# Shaping a minibinder against a sulfur carrier protein

The target is the sulfur carrier subunit of molybdopterin synthase from Verrucomicrobiota, a protein involved in making the molybdenum cofactor. Its binding site spans strands and loops, with exposed hydrophobic side chains bordered by charged ones.

Target sequence: MNSEERTVRLLLFAQARELLGFREHWVSVRAEETPREILERIAPGFFEKIPGARVSLDLEYCSWDAPVGDADEMAVLPPVSGG

Starting binder, a helical protein of 94 residues: SEAVRQAERLAEKVARQLPEVGGLAELDPYLEAVAERILDFDPEAAAVGVRSFLRQIDGLGGEFSEEQRESMKRRFLRAYSEVKAEKERARLLQ

Predicted complex (target, then binder):
Amino acid sequence: MNSEERTVRLLLFAQARELLGFREHWVSVRAEETPREILERIAPGFFEKIPGARVSLDLEYCSWDAPVGDADEMAVLPPVSGG
Amino acid sequence: SEAVRQAERLAEKVARQLPEVGGLAELDPYLEAVAERILDFDPEAAAVGVRSFLRQIDGLGGEFSEEQRESMKRRFLRAYSEVKAEKERARLLQ
């Protein structure tokens, strides 16, 4: 079984950036990992604090539970209260 | 050039994602992400990316009203200016 780590640029915006204290961070991931799994290990409890955040891989919206695969960037896109 | 073509393709790709944005709460962070990526290009290609993205937004008349498209363009340009300034400050602190 070949499970190789690769690097993804994690970009944080809005309240996610405020919560975690950085704008970008390079993260080692496995292609079969999902954005949910990655974010939970980088920032435990994130979803309890910002429950409505969406995610994109290479600027395309995706499920939190889709594998990251070959993506180079993962962006965490929290909502702003209200409309 | 190749960078210019890549910036144009990026602009087209991200403009197609705009109908997937649920509302203003999600729009601004997405536009910041777009600005971040365009600013990864050299200045010449980034300028093409900006112009292409604005043009692509105007092509979304089937999805958005003129007022909505103008609002998206204003919000993008604000985000672009802010991200550009932030990156320049980070560079000067090296």

All structures and binding effects here are predicted by computation, not measured in a laboratory.

At the start, binder helix 1 lies along the target loop from Asp58 to Tyr61, while helix 2 reaches across target Leu59 and Phe13. Every mutation is in the binder, and each variant is built on and compared with the incumbent, the best design so far.

## Helix 2 and its flanking contacts

The first variant combines Pro29Thr and Asp40Arg. Binder Pro29 rests on target Phe13, and Asp40 forms a salt bridge with target Arg9 while lying near the target's acidic Glu73. Modelled in complex with the target, this variant is seemingly a stronger binder, and it becomes the incumbent. Thr29 touches target Phe13 and Leu77, Arg40 pairs with Glu73 while lying against the like-charged Arg9, and binder Glu26 gains a hydrogen bond to target Tyr61. Either the wider packing or the new polar contacts could be responsible.

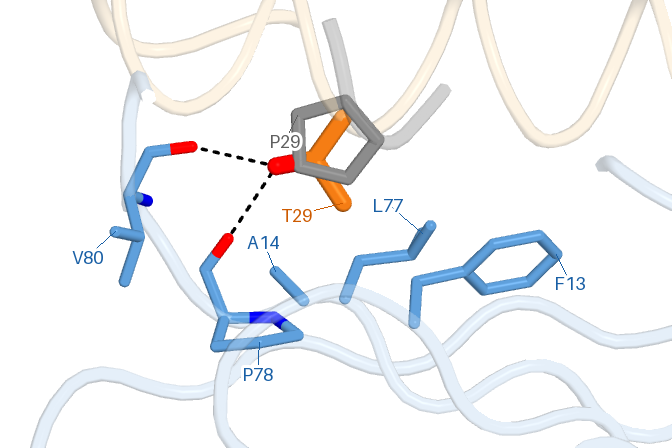
Pro29Thr, with the old side chain in gray, the new one in orange, and target residues including Phe13 and Leu77 in blue. Each close-up shows one of several predicted models, with close polar atoms joined by dashes; a bond that most other predictions lack is treated as absent in the text.

Next come Gln17Met and Glu86Asp. Binder Gln17 touches target Glu60 and hydrogen-bonds to the backbone of target Tyr61, while Glu86, on helix 4, pairs with target Arg23. Computed for this pair: much weaker binding. No reliable bound arrangement emerges. Methionine cannot replace glutamine's hydrogen bond and aspartate has less reach than glutamate, so either may contribute.

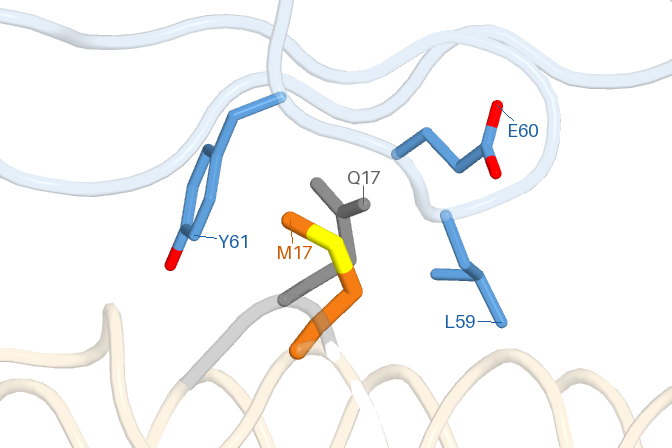
Gln17Met beside target Leu59, Glu60 and Tyr61.

Tyr30His and Arg40Glu alter the binder tyrosine that lies against target Leu59 and Tyr61, bonding to the Leu59 backbone, and the arginine paired with target Glu73. Together they are expected to weaken binding greatly. The binder cannot be placed with confidence. Histidine offers less hydrophobic surface, and glutamate may be repelled by Glu73.

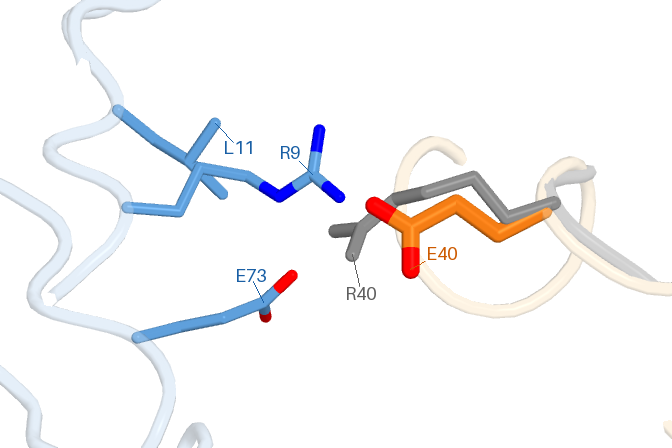
Arg40Glu, overlaid on the earlier design's pose, near target Arg9, Leu11 and Glu73.

Lys13Ile comes with Arg40Asn. Binder Lys13 hydrogen-bonds to the backbone of target Asp58 and touches target Glu60, while Arg40 meets target Arg9 and Glu73. The variant is predicted to bind far less avidly than the incumbent. Ile13 keeps the Glu60 contact without the hydrogen bond, and Asn40 hardly reaches either neighbour. These losses apparently outweigh gains elsewhere, including salt bridges from binder Glu36 to target Arg9 and binder Arg37 to target Asp58.

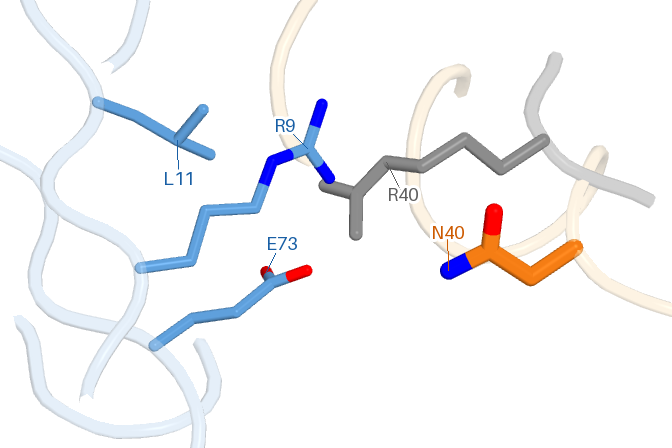
Arg40Asn with target Arg9, Leu11 and Glu73.

Glu32Asp and Glu86Asp shorten two binder acids, the first resting on target Phe13 and the second paired with target Arg23. Here is the call: predicted binding is down. Neither aspartate holds a steady contact, and binder Ala25 leaves target Val80. Lost reach is a plausible cause, though the cost need not be shared equally.

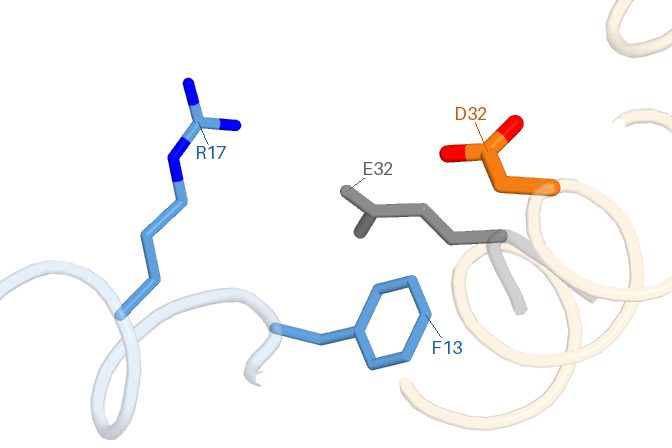
Glu32Asp near target Phe13 and Arg17.

## Around target Leu59 and the neighbouring strands

Ala25Phe and Arg37Lys change helix 2 residues that touch target Val80 and Leu59, respectively. In the modelled complex, this variant appears to be a much weaker binder. Phe25 spreads over target Ala14, Pro79 and Val80, while Lys37 keeps Leu59 and adds a salt bridge to target Glu73. The contacts do not explain the drop, and they show that touching more of the target is no guarantee of improvement.

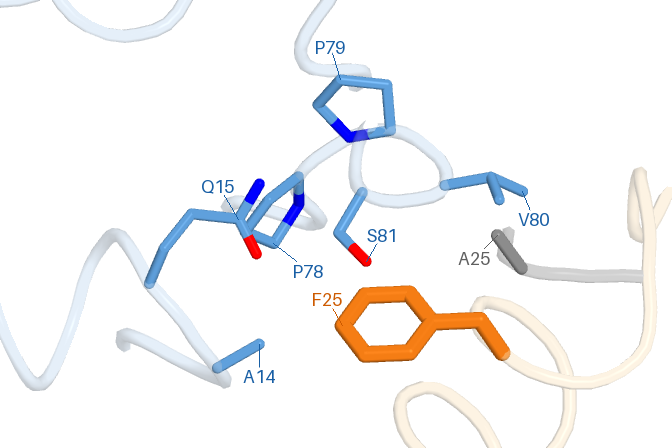
Ala25Phe among target residues including Ala14, Pro79 and Val80.

Gly22Ile is paired with Tyr30Phe. Binder Gly22, in a loop, only grazes target Arg54, whereas Tyr30 both covers target Leu59 and bonds to its backbone. The computed result is far weaker binding. The complex is too uncertain to read, but phenylalanine lacks the hydroxyl for that bond, and isoleucine may strain a loop suited to glycine.

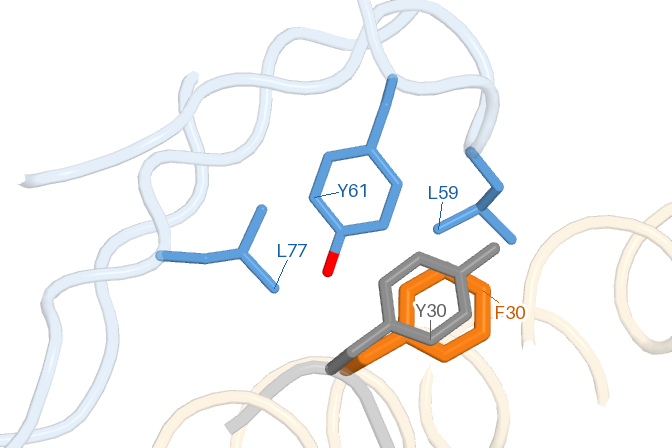
Tyr30Phe beside target Leu59, Tyr61 and Leu77.

Lys13Arg and Arg40Tyr revisit the binder lysine at target Asp58 and Glu60 and the arginine at target Arg9 and Glu73. They are expected to weaken binding. Arg13 preserves the backbone hydrogen bond and adds a salt bridge to Glu60, while Tyr40 lies on Arg9 with no bridge to Glu73. That points tentatively to position 40, although neither mutation is tested alone.

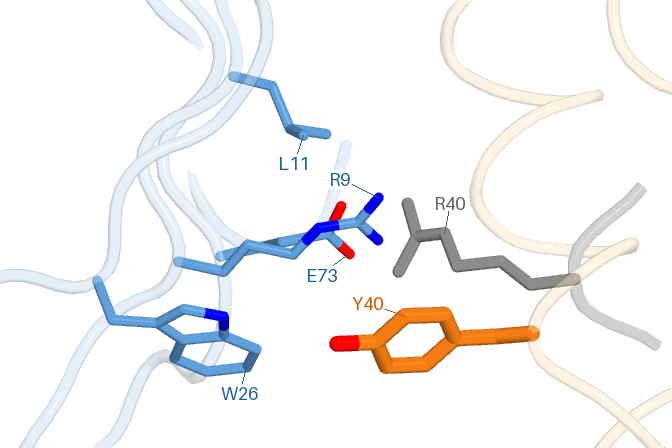
Arg40Tyr with target Arg9, Leu11, Trp26 and Glu73.

Glu20Pro accompanies Ala33Leu. Binder Glu20 touches target Tyr61 and hydrogen-bonds through its backbone to target Arg54, and Ala33 sits against target Phe13. By prediction, this variant is likely to bind much less avidly than the incumbent. It has no dependable placement on the target. Proline may distort the end of helix 1, and leucine may crowd a close approach between the proteins.

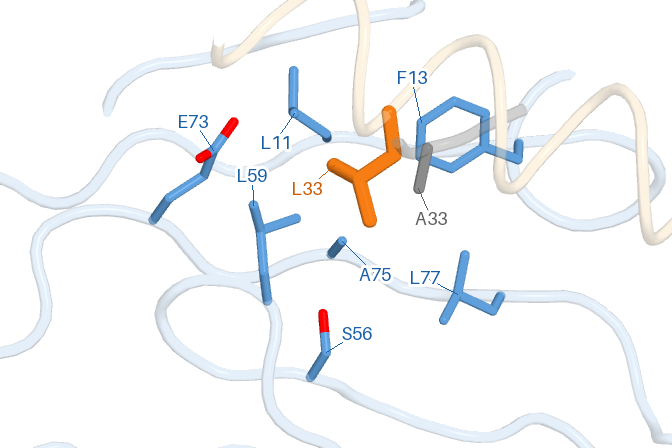
Ala33Leu amid target residues including Leu11, Phe13, Leu59 and Ala75.

In the Val14Leu and Glu36Asp variant, the replaced binder residues are a valine against target Leu59 and a glutamate bridging to target Arg23. The call here is that predicted binding is sharply down. With no trustworthy model of the complex, crowding by the larger leucine and reduced reach of the aspartate remain only possibilities.

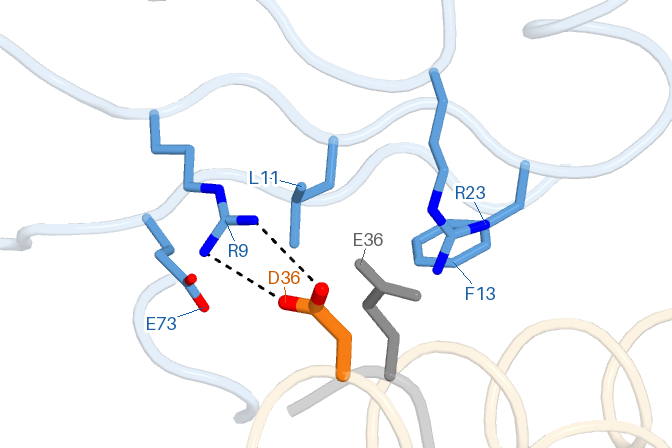
Glu36Asp near target residues including Arg9, Phe13 and Arg23.

## The surface around target Phe13

Glu32Ala and Glu36Tyr remove the binder acids that meet target Phe13 and Arg23, respectively. Modelled with the target, the variant seems a far weaker binder. Its position is unresolved, so the cause is unclear. Alanine may cover too little of Phe13, or a bulky ring may fit poorly at position 36.

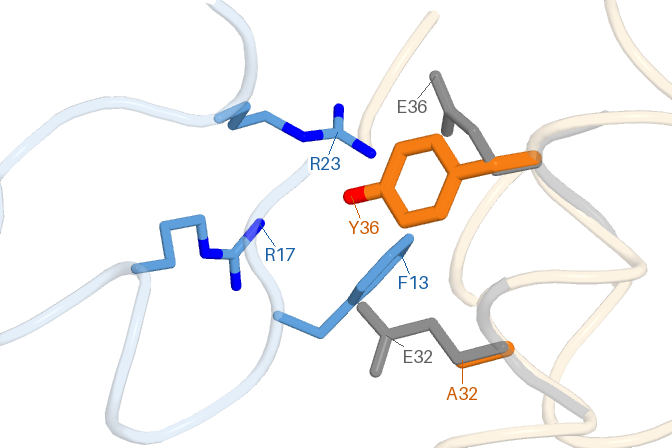
Glu36Tyr and Glu32Ala, overlaid on the earlier design's pose, with target Phe13, Arg17 and Arg23.

Thr29Phe and Tyr30Ile change adjacent binder residues. Thr29 touches target Phe13 and Leu77, and Tyr30 engages target Leu59 and Tyr61. Computed for these mutations: much weaker binding. No convincing complex forms in the prediction. Phenylalanine may be too large here, and isoleucine supplies neither tyrosine's ring nor its hydroxyl.

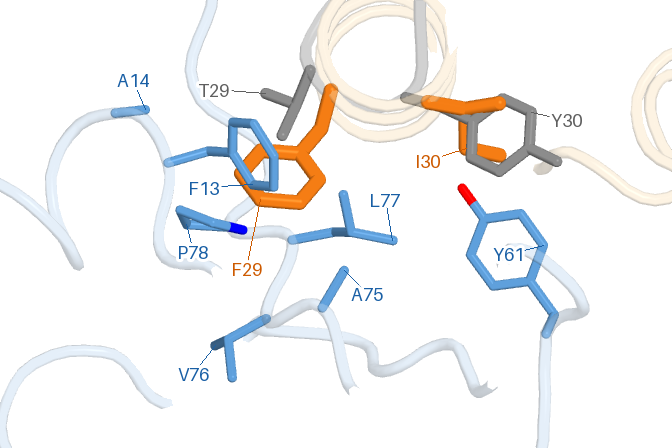
Thr29Phe and Tyr30Ile, overlaid on the earlier design's pose, near target Phe13, Tyr61 and Leu77.

Thr29Ala and Glu32Asp trim two binder side chains that both rest on target Phe13, with Thr29 also reaching target Leu77. They are expected to improve binding, and both pass into the new incumbent. Ala29 touches Phe13 and target Pro78, while Asp32 keeps Phe13 and bridges to target Arg23. Binder Lys13, Glu20 and Glu36 gain salt bridges to target Glu60, Arg54 and Arg9, respectively, although binder Ala25 and Arg40 lose some packing. Smaller side chains may let the binder settle differently. Glu32Asp earlier accompanied a decline, so either its effect depends on context or Glu86Asp carried that cost.

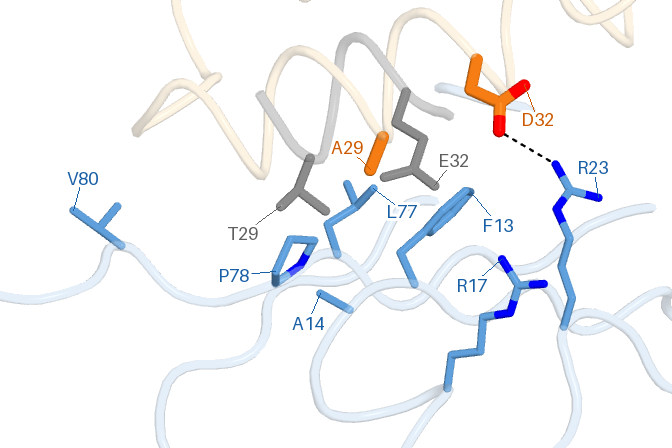
Thr29Ala and Glu32Asp with target residues including Phe13, Arg23 and Pro78.

Leu10Lys is combined with Ala33Leu. In this incumbent, binder Leu10 just brushes target Leu59, and Ala33 lightly meets target Leu11, Phe13 and Leu59. The variant is predicted to bind far less avidly. Lys10 remains peripheral, while Leu33 presses on all three residues and on target Ala75. Binder Lys13 loses its hydrogen bond to target Asp58, and binder Glu20 and Arg37 lose salt bridges. Leucine may wedge the proteins apart, which would fit both variants containing it.

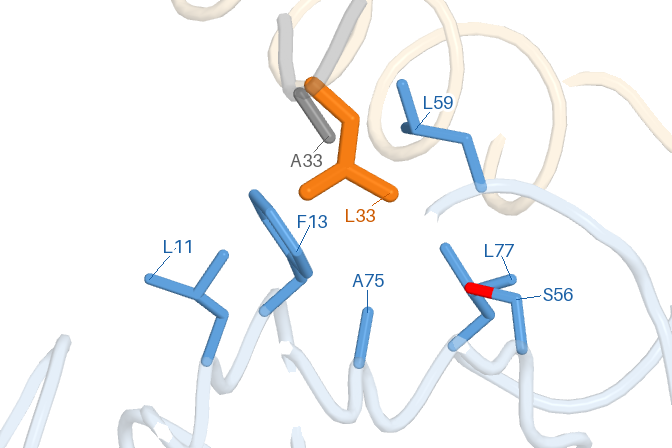
Ala33Leu beside target residues including Leu11, Phe13, Leu59 and Ala75.

## Target Tyr61 and the charged rim

Val21Leu and Val34Tyr enlarge two binder valines, one in a loop against target Tyr61 and one on helix 2 at the edge of target Leu59. Here is the call: predicted binding is steeply down. The bound geometry is uncertain, but either larger side chain might obstruct a snug fit around this target loop.

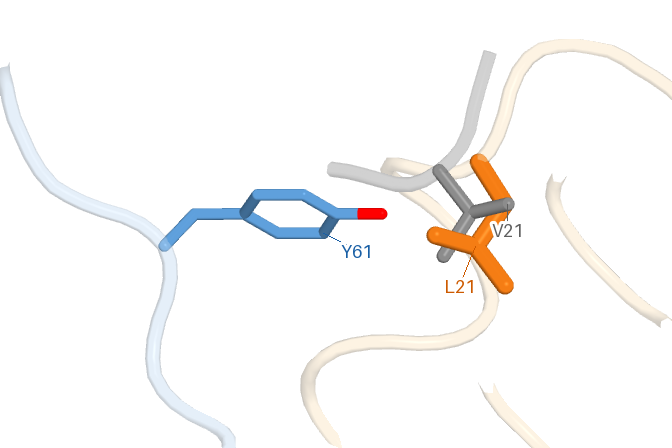
Val21Leu next to target Tyr61.

Glu20Lys and Glu36Arg reverse two charges. Binder Glu20 touches target Tyr61 and holds target Arg54 by a backbone hydrogen bond and a salt bridge, while Glu36 bridges to target Arg9 and Arg23. In the modelled complex, the variant is seemingly a stronger binder, and it becomes the incumbent. Lys20 retains the backbone bond and the Tyr61 contact, neither of which requires an acid. Arg36 lies near the like-charged Arg23, which now pairs with binder Glu86 instead of Asp32. Binder Arg37 and Arg40 also lose their bridges to target Asp58 and Glu73. These contacts do not readily explain the gain.

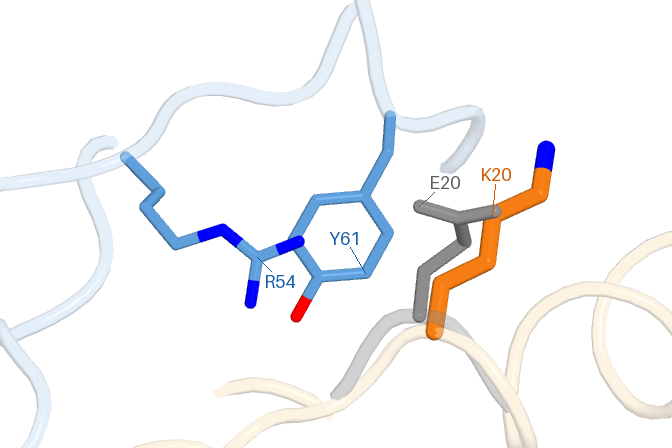
Glu20Lys beside target Arg54 and Tyr61.

## What the target wants from a binder

This last incumbent is the best design overall, with predicted binding far better than that of the start. It differs from the start by Glu20Lys, Pro29Ala, Glu32Asp, Glu36Arg and Asp40Arg.

Final binder: SEAVRQAERLAEKVARQLPKVGGLAELDAYLDAVARRILRFDPEAAAVGVRSFLRQIDGLGGEFSEEQRESMKRRFLRAYSEVKAEKERARLLQ

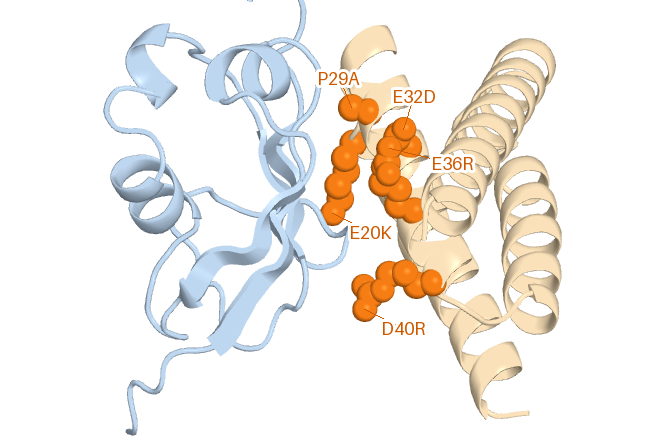
The whole final complex, with the target in pale blue, the binder in pale orange, and side chains that differ from the start as orange spheres.

The predictions favor a close fit around target Leu59 and Tyr61, supplied by binder Tyr30, Arg37 and compact valines at positions 14, 21 and 34. They also favor side chains that hydrogen-bond to that loop's backbone, as binder Lys13, Gln17 and Tyr30 do, with Glu26 engaging target Arg54 and Tyr61. Near target Phe13, the preferred binder has small residues at 29 and 33 and a short acid at 32.

At the rim, the favored combination has long charged side chains: binder Lys20, Arg36 and Arg40, with Glu86 reaching target Arg23. Simple charge matching is an unreliable guide there. Because the mutations come in pairs, each positional preference remains an inference. The predictions argue against replacing binder Tyr30, giving up hydrogen bonds to the target backbone, or adding bulk where the helices already lie close to the target.